Mutating a nanobody against a GIY-YIG nuclease family protein

The target was a GIY-YIG nuclease family protein from the Bacteroidota/Chlorobiota group, possibly a single domain of it.

Target sequence: MNFVYVLKSQQDGKRYIGLTNNLEKRLRQHNSGKVKSTKNRRPFSLVYYEEFEDRSEAAQREKFFKTGKGREFLNNKLMVL

Starting nanobody, numbered sequentially along the chain: QVQLQESGGGSVQAGGSLTLSCAASGYINDHFTMGWFRQAPGKENEGVAAILLHLSSTTYADSVKGRFTISRDNAKDTVYLRMNSLKPEDTAIYYCASRDIGDTSENSPIYWGQGTQVTVSS

Predicted starting complex, target first:
Amino acid sequence: MNFVYVLKSQQDGKRYIGLTNNLEKRLRQHNSGKVKSTKNRRPFSLVYYEEFEDRSEAAQREKFFKTGKGREFLNNKLMVL
Amino acid sequence: QVQLQESGGGSVQAGGSLTLSCAASGYINDHFTMGWFRQAPGKENEGVAAILLHLSSTTYADSVKGRFTISRDNAKDTVYLRMNSLKPEDTAIYYCASRDIGDTSENSPIYWGQGTQVTVSS
């Protein structure tokens, strides 16, 4: 199972979008400082995810969420704070 | 179909505490987000706190960070909002809301409770 996930940084309020096969482990890696790109933006909250059997579909969805239209989808989908 | 029932609202002096409850009935699973919104007189509805049931991951509005805590009862589909250090500006109708994030359709519904009044007097 492939997860496309969306985190929100409690430090800067901005999103991070990623792809993993183990959502719980990956969130722990982000929050423990093991991910260089997010180390200085901790802590993170998981705010959204989608599941995919096909990794290629997951990769396409991850790319979509990084576009302007993907941002609009997430703004509408999330219970925005 | 999800139905939401809030409870725990009331009146309190500034600096006081209140705990709101939201009981969900119907089909709820870990793909749901549950949260609290509030609407003060003459103001737009604003998000207060949310919890994604998967991993119990929480988010807060900046105005309530450090004062409010959202949590869930693992044995029931009940969500709590513990509100400490209440201020007059926290006075509002508080609504419980829920959404199935596993429904990836653009038109996926938000389920709303009927609201509970919180009044904070100076």

All structures and binding effects described here are computed estimates that only experiments could confirm.

Step 1. T33S, in the binder's CDR1, was predicted to destabilize the complex severely. Thr33 had rested against Met79 in a target loop, but the serine variant could not be placed reliably. Serine keeps threonine's hydroxyl and lacks its methyl group, so that small nonpolar contact may have mattered. The starting design remained the parent.

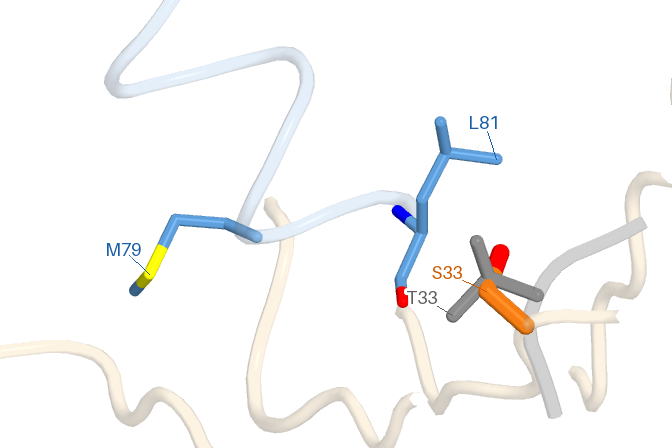
T33S beside target Met79 and Leu81, with the old side chain gray, the new one orange and target residues blue. Throughout, dashed lines are the polar contacts of just the one model drawn; the description keeps to bonds found in a majority of the models.

Step 2. The N107D form of the binder was predicted to grip the target far less tightly and was dropped. Asn107, in CDR3, had made no lasting contact with the target, and the aspartate variant had no dependable binding orientation. The contacts did not explain the loss.

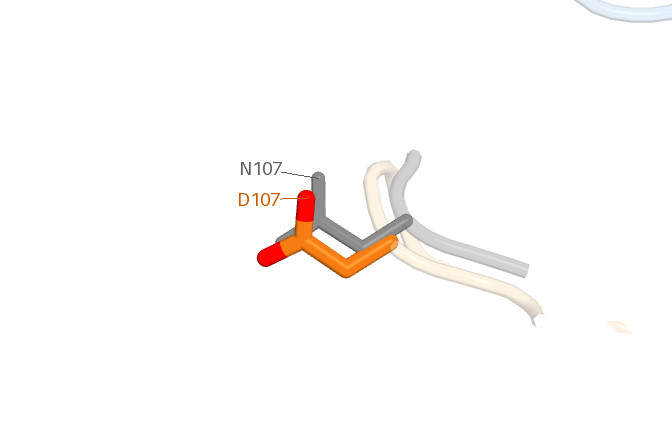
N107D, with no target residue near enough to draw.

Step 3. For the L55G variant, we expected much weaker binding than the parent's. Leu55, in CDR2, had lain against Glu24 on a target helix, and with glycine the model found no convincing complex. Removing the side chain gives up contact and makes the backbone more flexible, and either could have hurt. The leucine stayed.

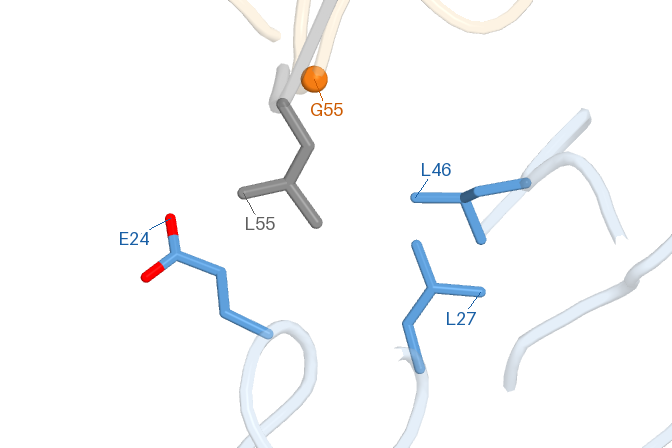
L55G near target Glu24, Leu27 and Leu46.

Step 4. With L55M/E106L, predicted engagement with the target was enhanced. Where the binder's Leu55 had met only Glu24, the longer, more flexible Met55 also reached the target's Leu27 and Leu46. In CDR3, Glu106 had just grazed target Asn76, whereas Leu106 settled against Phe73. Both mutations plausibly buried more nonpolar surface, but their contributions could not be separated. The double mutant became the parent.

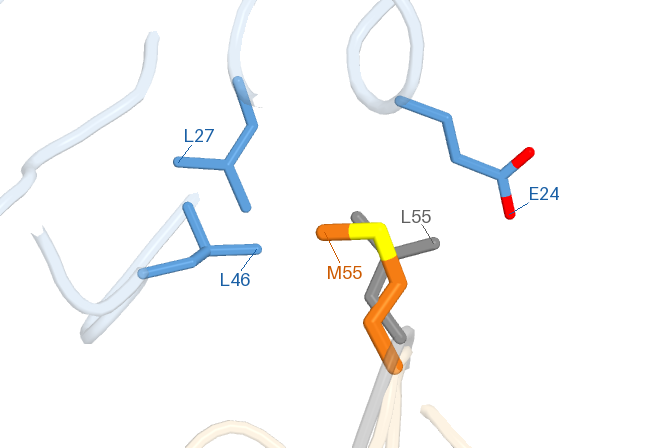
L55M with target Glu24, Leu27 and Leu46.

Step 5. T59G sharply destabilized the modelled complex and was discarded. In the parent, Thr59 of CDR2 leaned on Val47 in a target strand, while the glycine variant's placement was uncertain. Threonine's branched side chain suits an extended backbone, so glycine may have cost local order as well as contact.

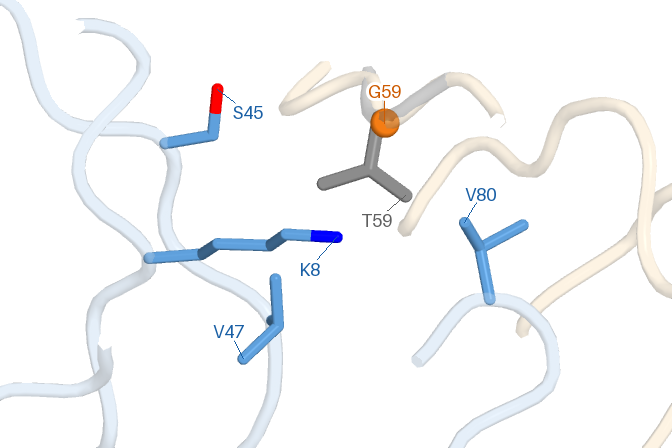
T59G laid onto the parent's pose, with target Lys8, Ser45, Val47 and Val80.

Step 6. The S105D form was computed to hold the target far more loosely and was not kept. Ser105, in CDR3, had formed a backbone hydrogen bond to target Lys77, but Asp105 hardly reached that lysine, despite their opposite charges. The binder's Met55, Ile101 and Thr104 also lost contacts with Leu46, Tyr49 and Glu50, respectively. New contacts from its His54 to Tyr49 and Met55 to Leu23 apparently did not compensate.

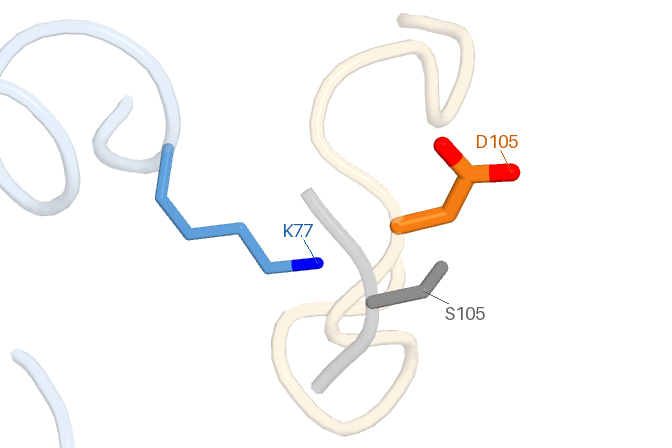
S105D beside target Lys77.

Step 7. For S105P, expected binding was far weaker than the parent's. The proline variant gave no trustworthy complex in which to look for the backbone bond from the binder's Ser105 to target Lys77. Taken with the aspartate result, this suggested that the bond depended on a loop shape that serine accommodated better than either replacement. Ser105 was retained.

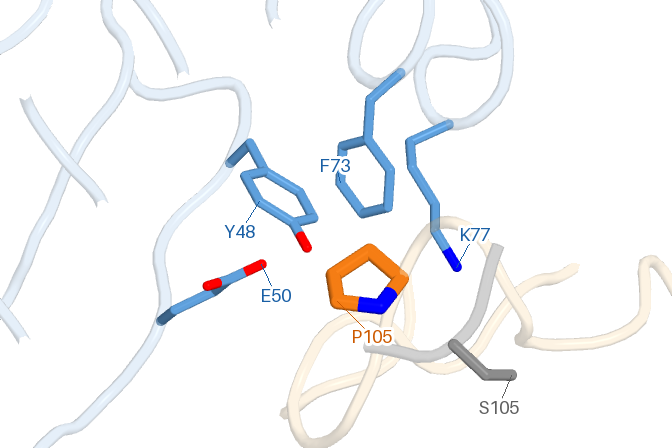
S105P laid onto the parent's pose, with target Tyr48, Glu50, Phe73 and Lys77.

Step 8. When the binder took on S57Y, its predicted engagement was badly impaired. Ser57, in CDR2, had sat against target Leu46 and hydrogen-bonded to its backbone. The tyrosine variant could not be docked with any certainty, probably because a bulky ring did not fit so close to the strand. The parent was unchanged.

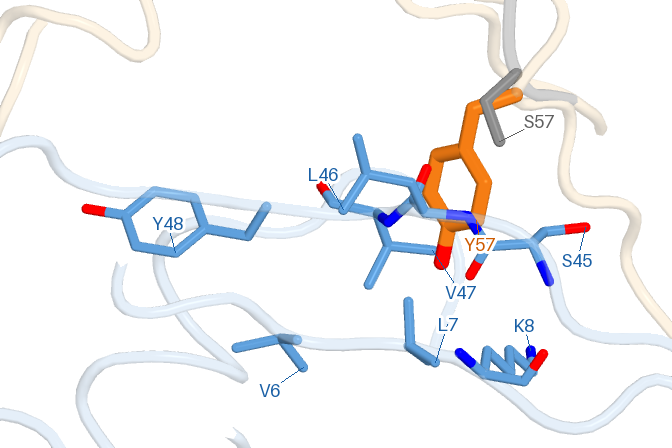
S57Y laid onto the parent's pose, with target residues including Lys8, Ser45, Leu46 and Val47.

Step 9. I101V was predicted to destabilize the complex and was set aside. Ile101, in CDR3, had touched both Tyr48 and Tyr49 of the target, whereas valine kept only Tyr48. The two side chains differ by a single carbon, which seemed to supply the reach needed for the second tyrosine.

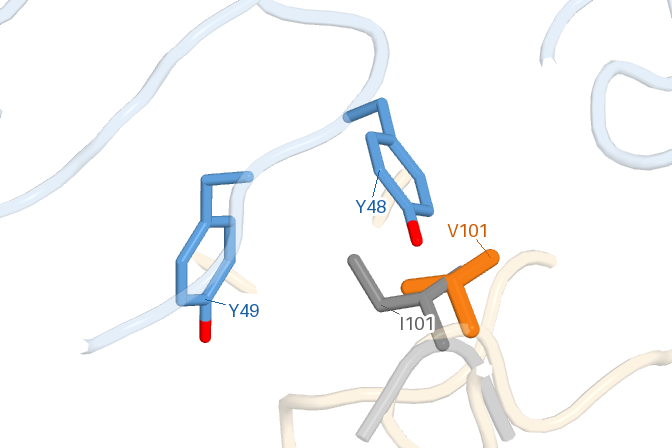
I101V with target Tyr48 and Tyr49.

Step 10. The H31K form gripped the target more tightly in the prediction. His31, in CDR1, had lain against target Tyr49 and hydrogen-bonded to Glu51. Lys31 kept the tyrosine contact, ran alongside Glu51 and formed a salt bridge with it. Lysine is dependably positive at neutral pH, where histidine is mostly uncharged, which likely made it the better partner for the glutamate. This variant became the parent.

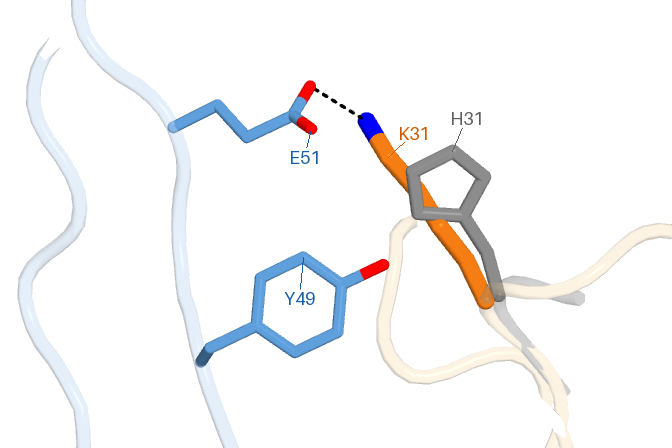
H31K with target Tyr49 and Glu51.

Step 11. For the A97S variant, we expected binding on par with the parent's. Alanine and serine, here at the base of CDR3, each only brushed target Met79. The added hydroxyl apparently found no partner and caused no crowding. With nothing gained, Ala97 stayed.

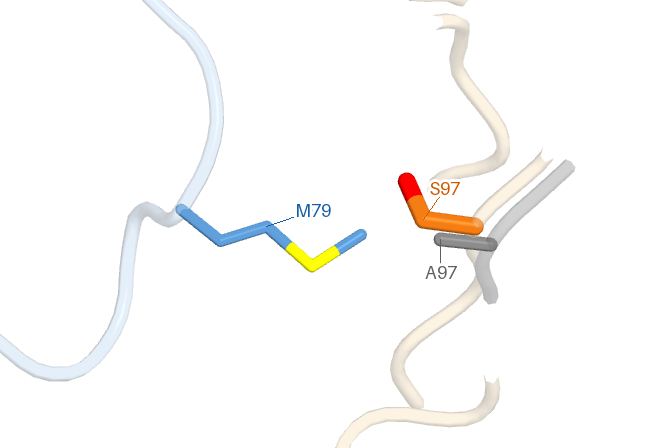
A97S near target Met79.

Step 12. With S108L, modelled engagement was greatly impaired, and the mutation was dropped. Ser108, in CDR3, had hydrogen-bonded to target Lys77, which the nonpolar leucine scarcely touched. The binder's Thr104 also lost Glu50, and its Ala50 shifted from Val80 to Leu81. Arg99 of the binder no longer sat close to the like charge of Lys77, but any relief seemed too small to offset the missing hydrogen bond.

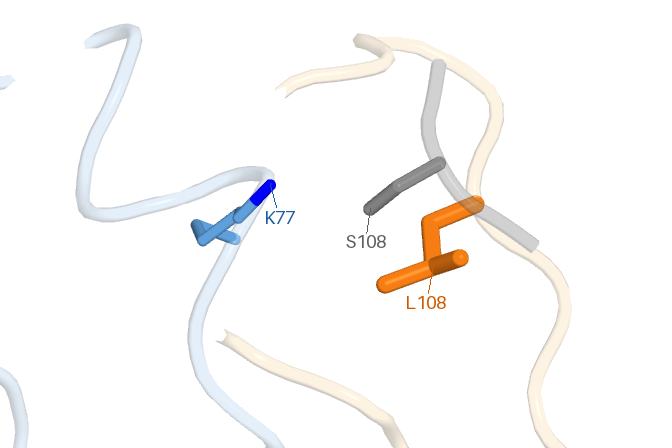
S108L beside target Lys77.

Step 13. H54L stabilized the computed complex. Both histidine and leucine at this CDR2 position lay against target Tyr49, but leucine is more hydrophobic and may have been easier to bury there. Elsewhere, the binder's Ala50 and Ala97 gained contact with Met79, and its Thr59 with Val47. Its Ala50 left Val80, while its Arg99 lost Met79 and a hydrogen bond to the Lys77 backbone. The gain may therefore have partly reflected a resettling of the interface. Leu54 was carried into the new parent.

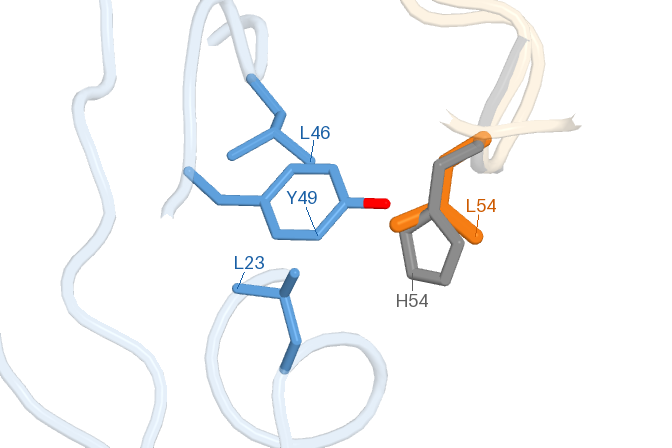
H54L with target Leu23, Leu46 and Tyr49.

Step 14. The A50Y form was predicted to bind much less tightly and was discarded. Ala50, in CDR2, had touched target Met79, and tyrosine extended this to Val47 and Leu81. However, the binder's Ala97 lost Met79 and its Thr59 moved from Val47 to Leu81, although its Arg99 regained the bond to the Lys77 backbone. The ring probably made its extra contacts by displacing well-seated neighbors.

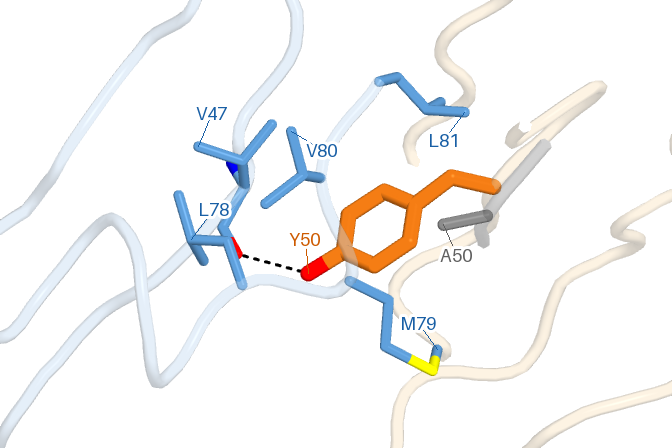
A50Y among target Val47, Leu78, Met79, Val80 and Leu81.

Step 15. For T58H, expected binding was weaker than the parent's, so the threonine stayed. This CDR2 position hydrogen-bonded through its backbone to target Ser45 with either side chain. The visible difference was next door, where the binder's Thr59 lost Val47. Histidine may have held this stretch of backbone less well than threonine did.

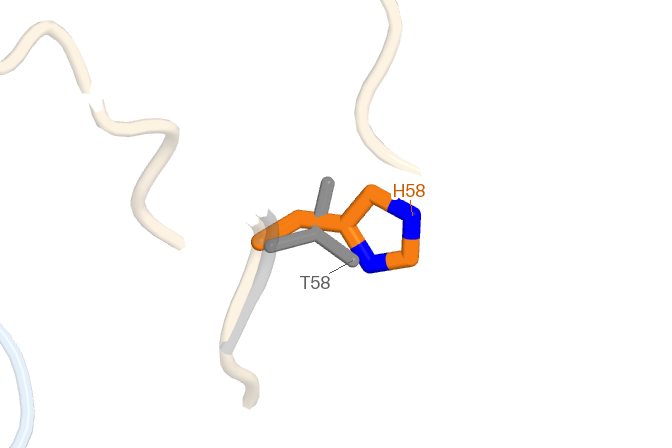
T58H, with no target residue close enough to show.

Step 16. Once the binder carried T33F/S108T, its predicted engagement was heavily impaired. Phe33 still met target Met79, and Thr108 still hydrogen-bonded to Lys77. Yet the binder's Ala50 and Ala97 both lost Met79 and its Thr59 lost Val47, while its Met55 gained Leu46 and its Arg99 bonded to the Lys77 backbone. Crowding by the phenylalanine was a plausible cause, but neither mutation was tested alone. Neither was kept.

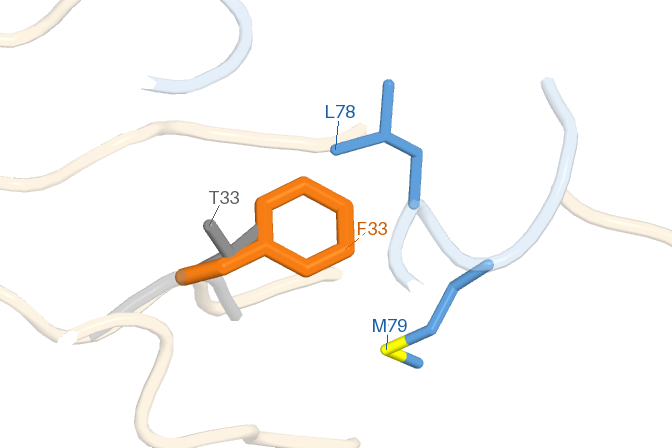
T33F with target Leu78 and Met79.

Step 17. I101V/T104K was computed to destabilize the complex strongly and was dropped. The binder's Val101 again kept target Tyr48 and lost Tyr49. Also in CDR3, Lys104 preserved threonine's contact with target Glu50, reached Phe52 and hydrogen-bonded to the Glu51 backbone, but formed no salt bridge. I101V alone had cost less, hinting that lysine added a penalty despite its new contacts, though that comparison involved an earlier parent.

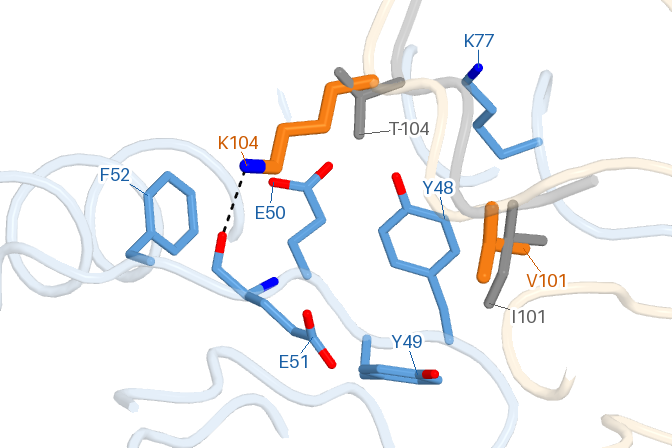
I101V/T104K with target residues including Tyr48, Tyr49, Glu50, Glu51 and Phe52.

Step 18. The T33I form held the target less tightly in the model and was not adopted. Ile33 touched target Met79 as threonine had, but the binder's Ala50 and Ala97 lost that methionine and its Thr59 lost Val47. The same losses had appeared in the variant containing Phe33. Since serine had also fared poorly, the position seemed to favor threonine's size and shape over anything smaller or larger.

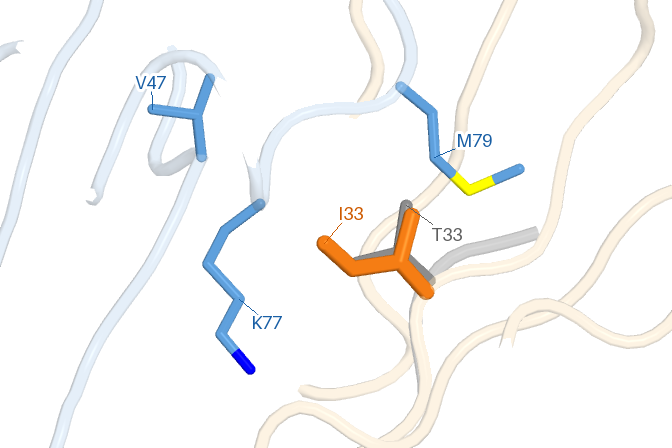
T33I with target Val47, Lys77 and Met79.

Step 19. For the D30E variant, we expected about the same binding as the parent's. Both acidic side chains at this CDR1 position only skimmed target Tyr49, so the extra length apparently had little to act on. Asp30 was retained.

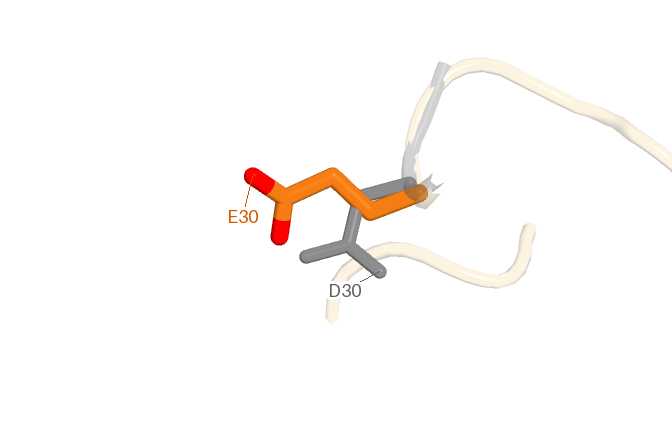
D30E, with no target residue within drawing range.

The best design overall was the parent established in step 13, carrying H31K/H54L/L55M/E106L. It was predicted to bind far better than the starting nanobody, with a confidently modelled interface.

Final sequence: QVQLQESGGGSVQAGGSLTLSCAASGYINDKFTMGWFRQAPGKENEGVAAILLLMSSTTYADSVKGRFTISRDNAKDTVYLRMNSLKPEDTAIYYCASRDIGDTSLNSPIYWGQGTQVTVSS

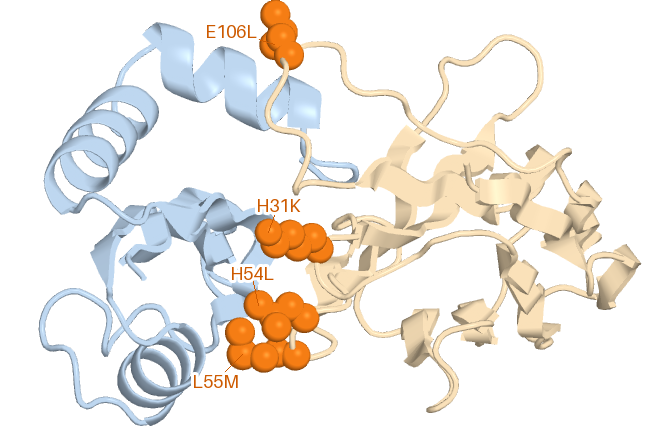
The whole final complex, with the target pale blue, the binder pale orange and side chains that differ from the start as orange spheres.

The predictions favored a binder that covered the target's strand from Ser45 to Glu51 with aliphatic side chains and well-placed polar groups. The binder's Leu52, Leu54 and Ile101 surrounded target Tyr49, with Leu52 also meeting Leu46 and Val47, and Ile101 meeting Tyr48. Along the same strand, the model preferred a small hydrogen-bonding serine at binder position 57, threonines at 58 and 59, and a positive lysine at 31 opposite Glu51. The binder's Met55 and Leu106, favored as a pair, added nonpolar contact with the target helices at Glu24 and Leu27 and at Phe73 and Asn76.

The remaining contacts appeared to depend on close fit. Target Met79 was cradled by the binder's Thr33, Ala50, Ala97 and framework Phe37. Target Lys77 took hydrogen bonds from the binder's Ser108 and the backbone of Asp103 and Ser105, while the binder's Arg99 bonded to Asn76. The predictions argued against adding bulk at binder positions 33, 50 and 57, trimming 33, 55, 59 or 101, replacing Ser105 or Asn107 with aspartate, putting proline at 105, and giving up the hydroxyl at 108. Extra contacts were not favored when they came at the expense of those already in place.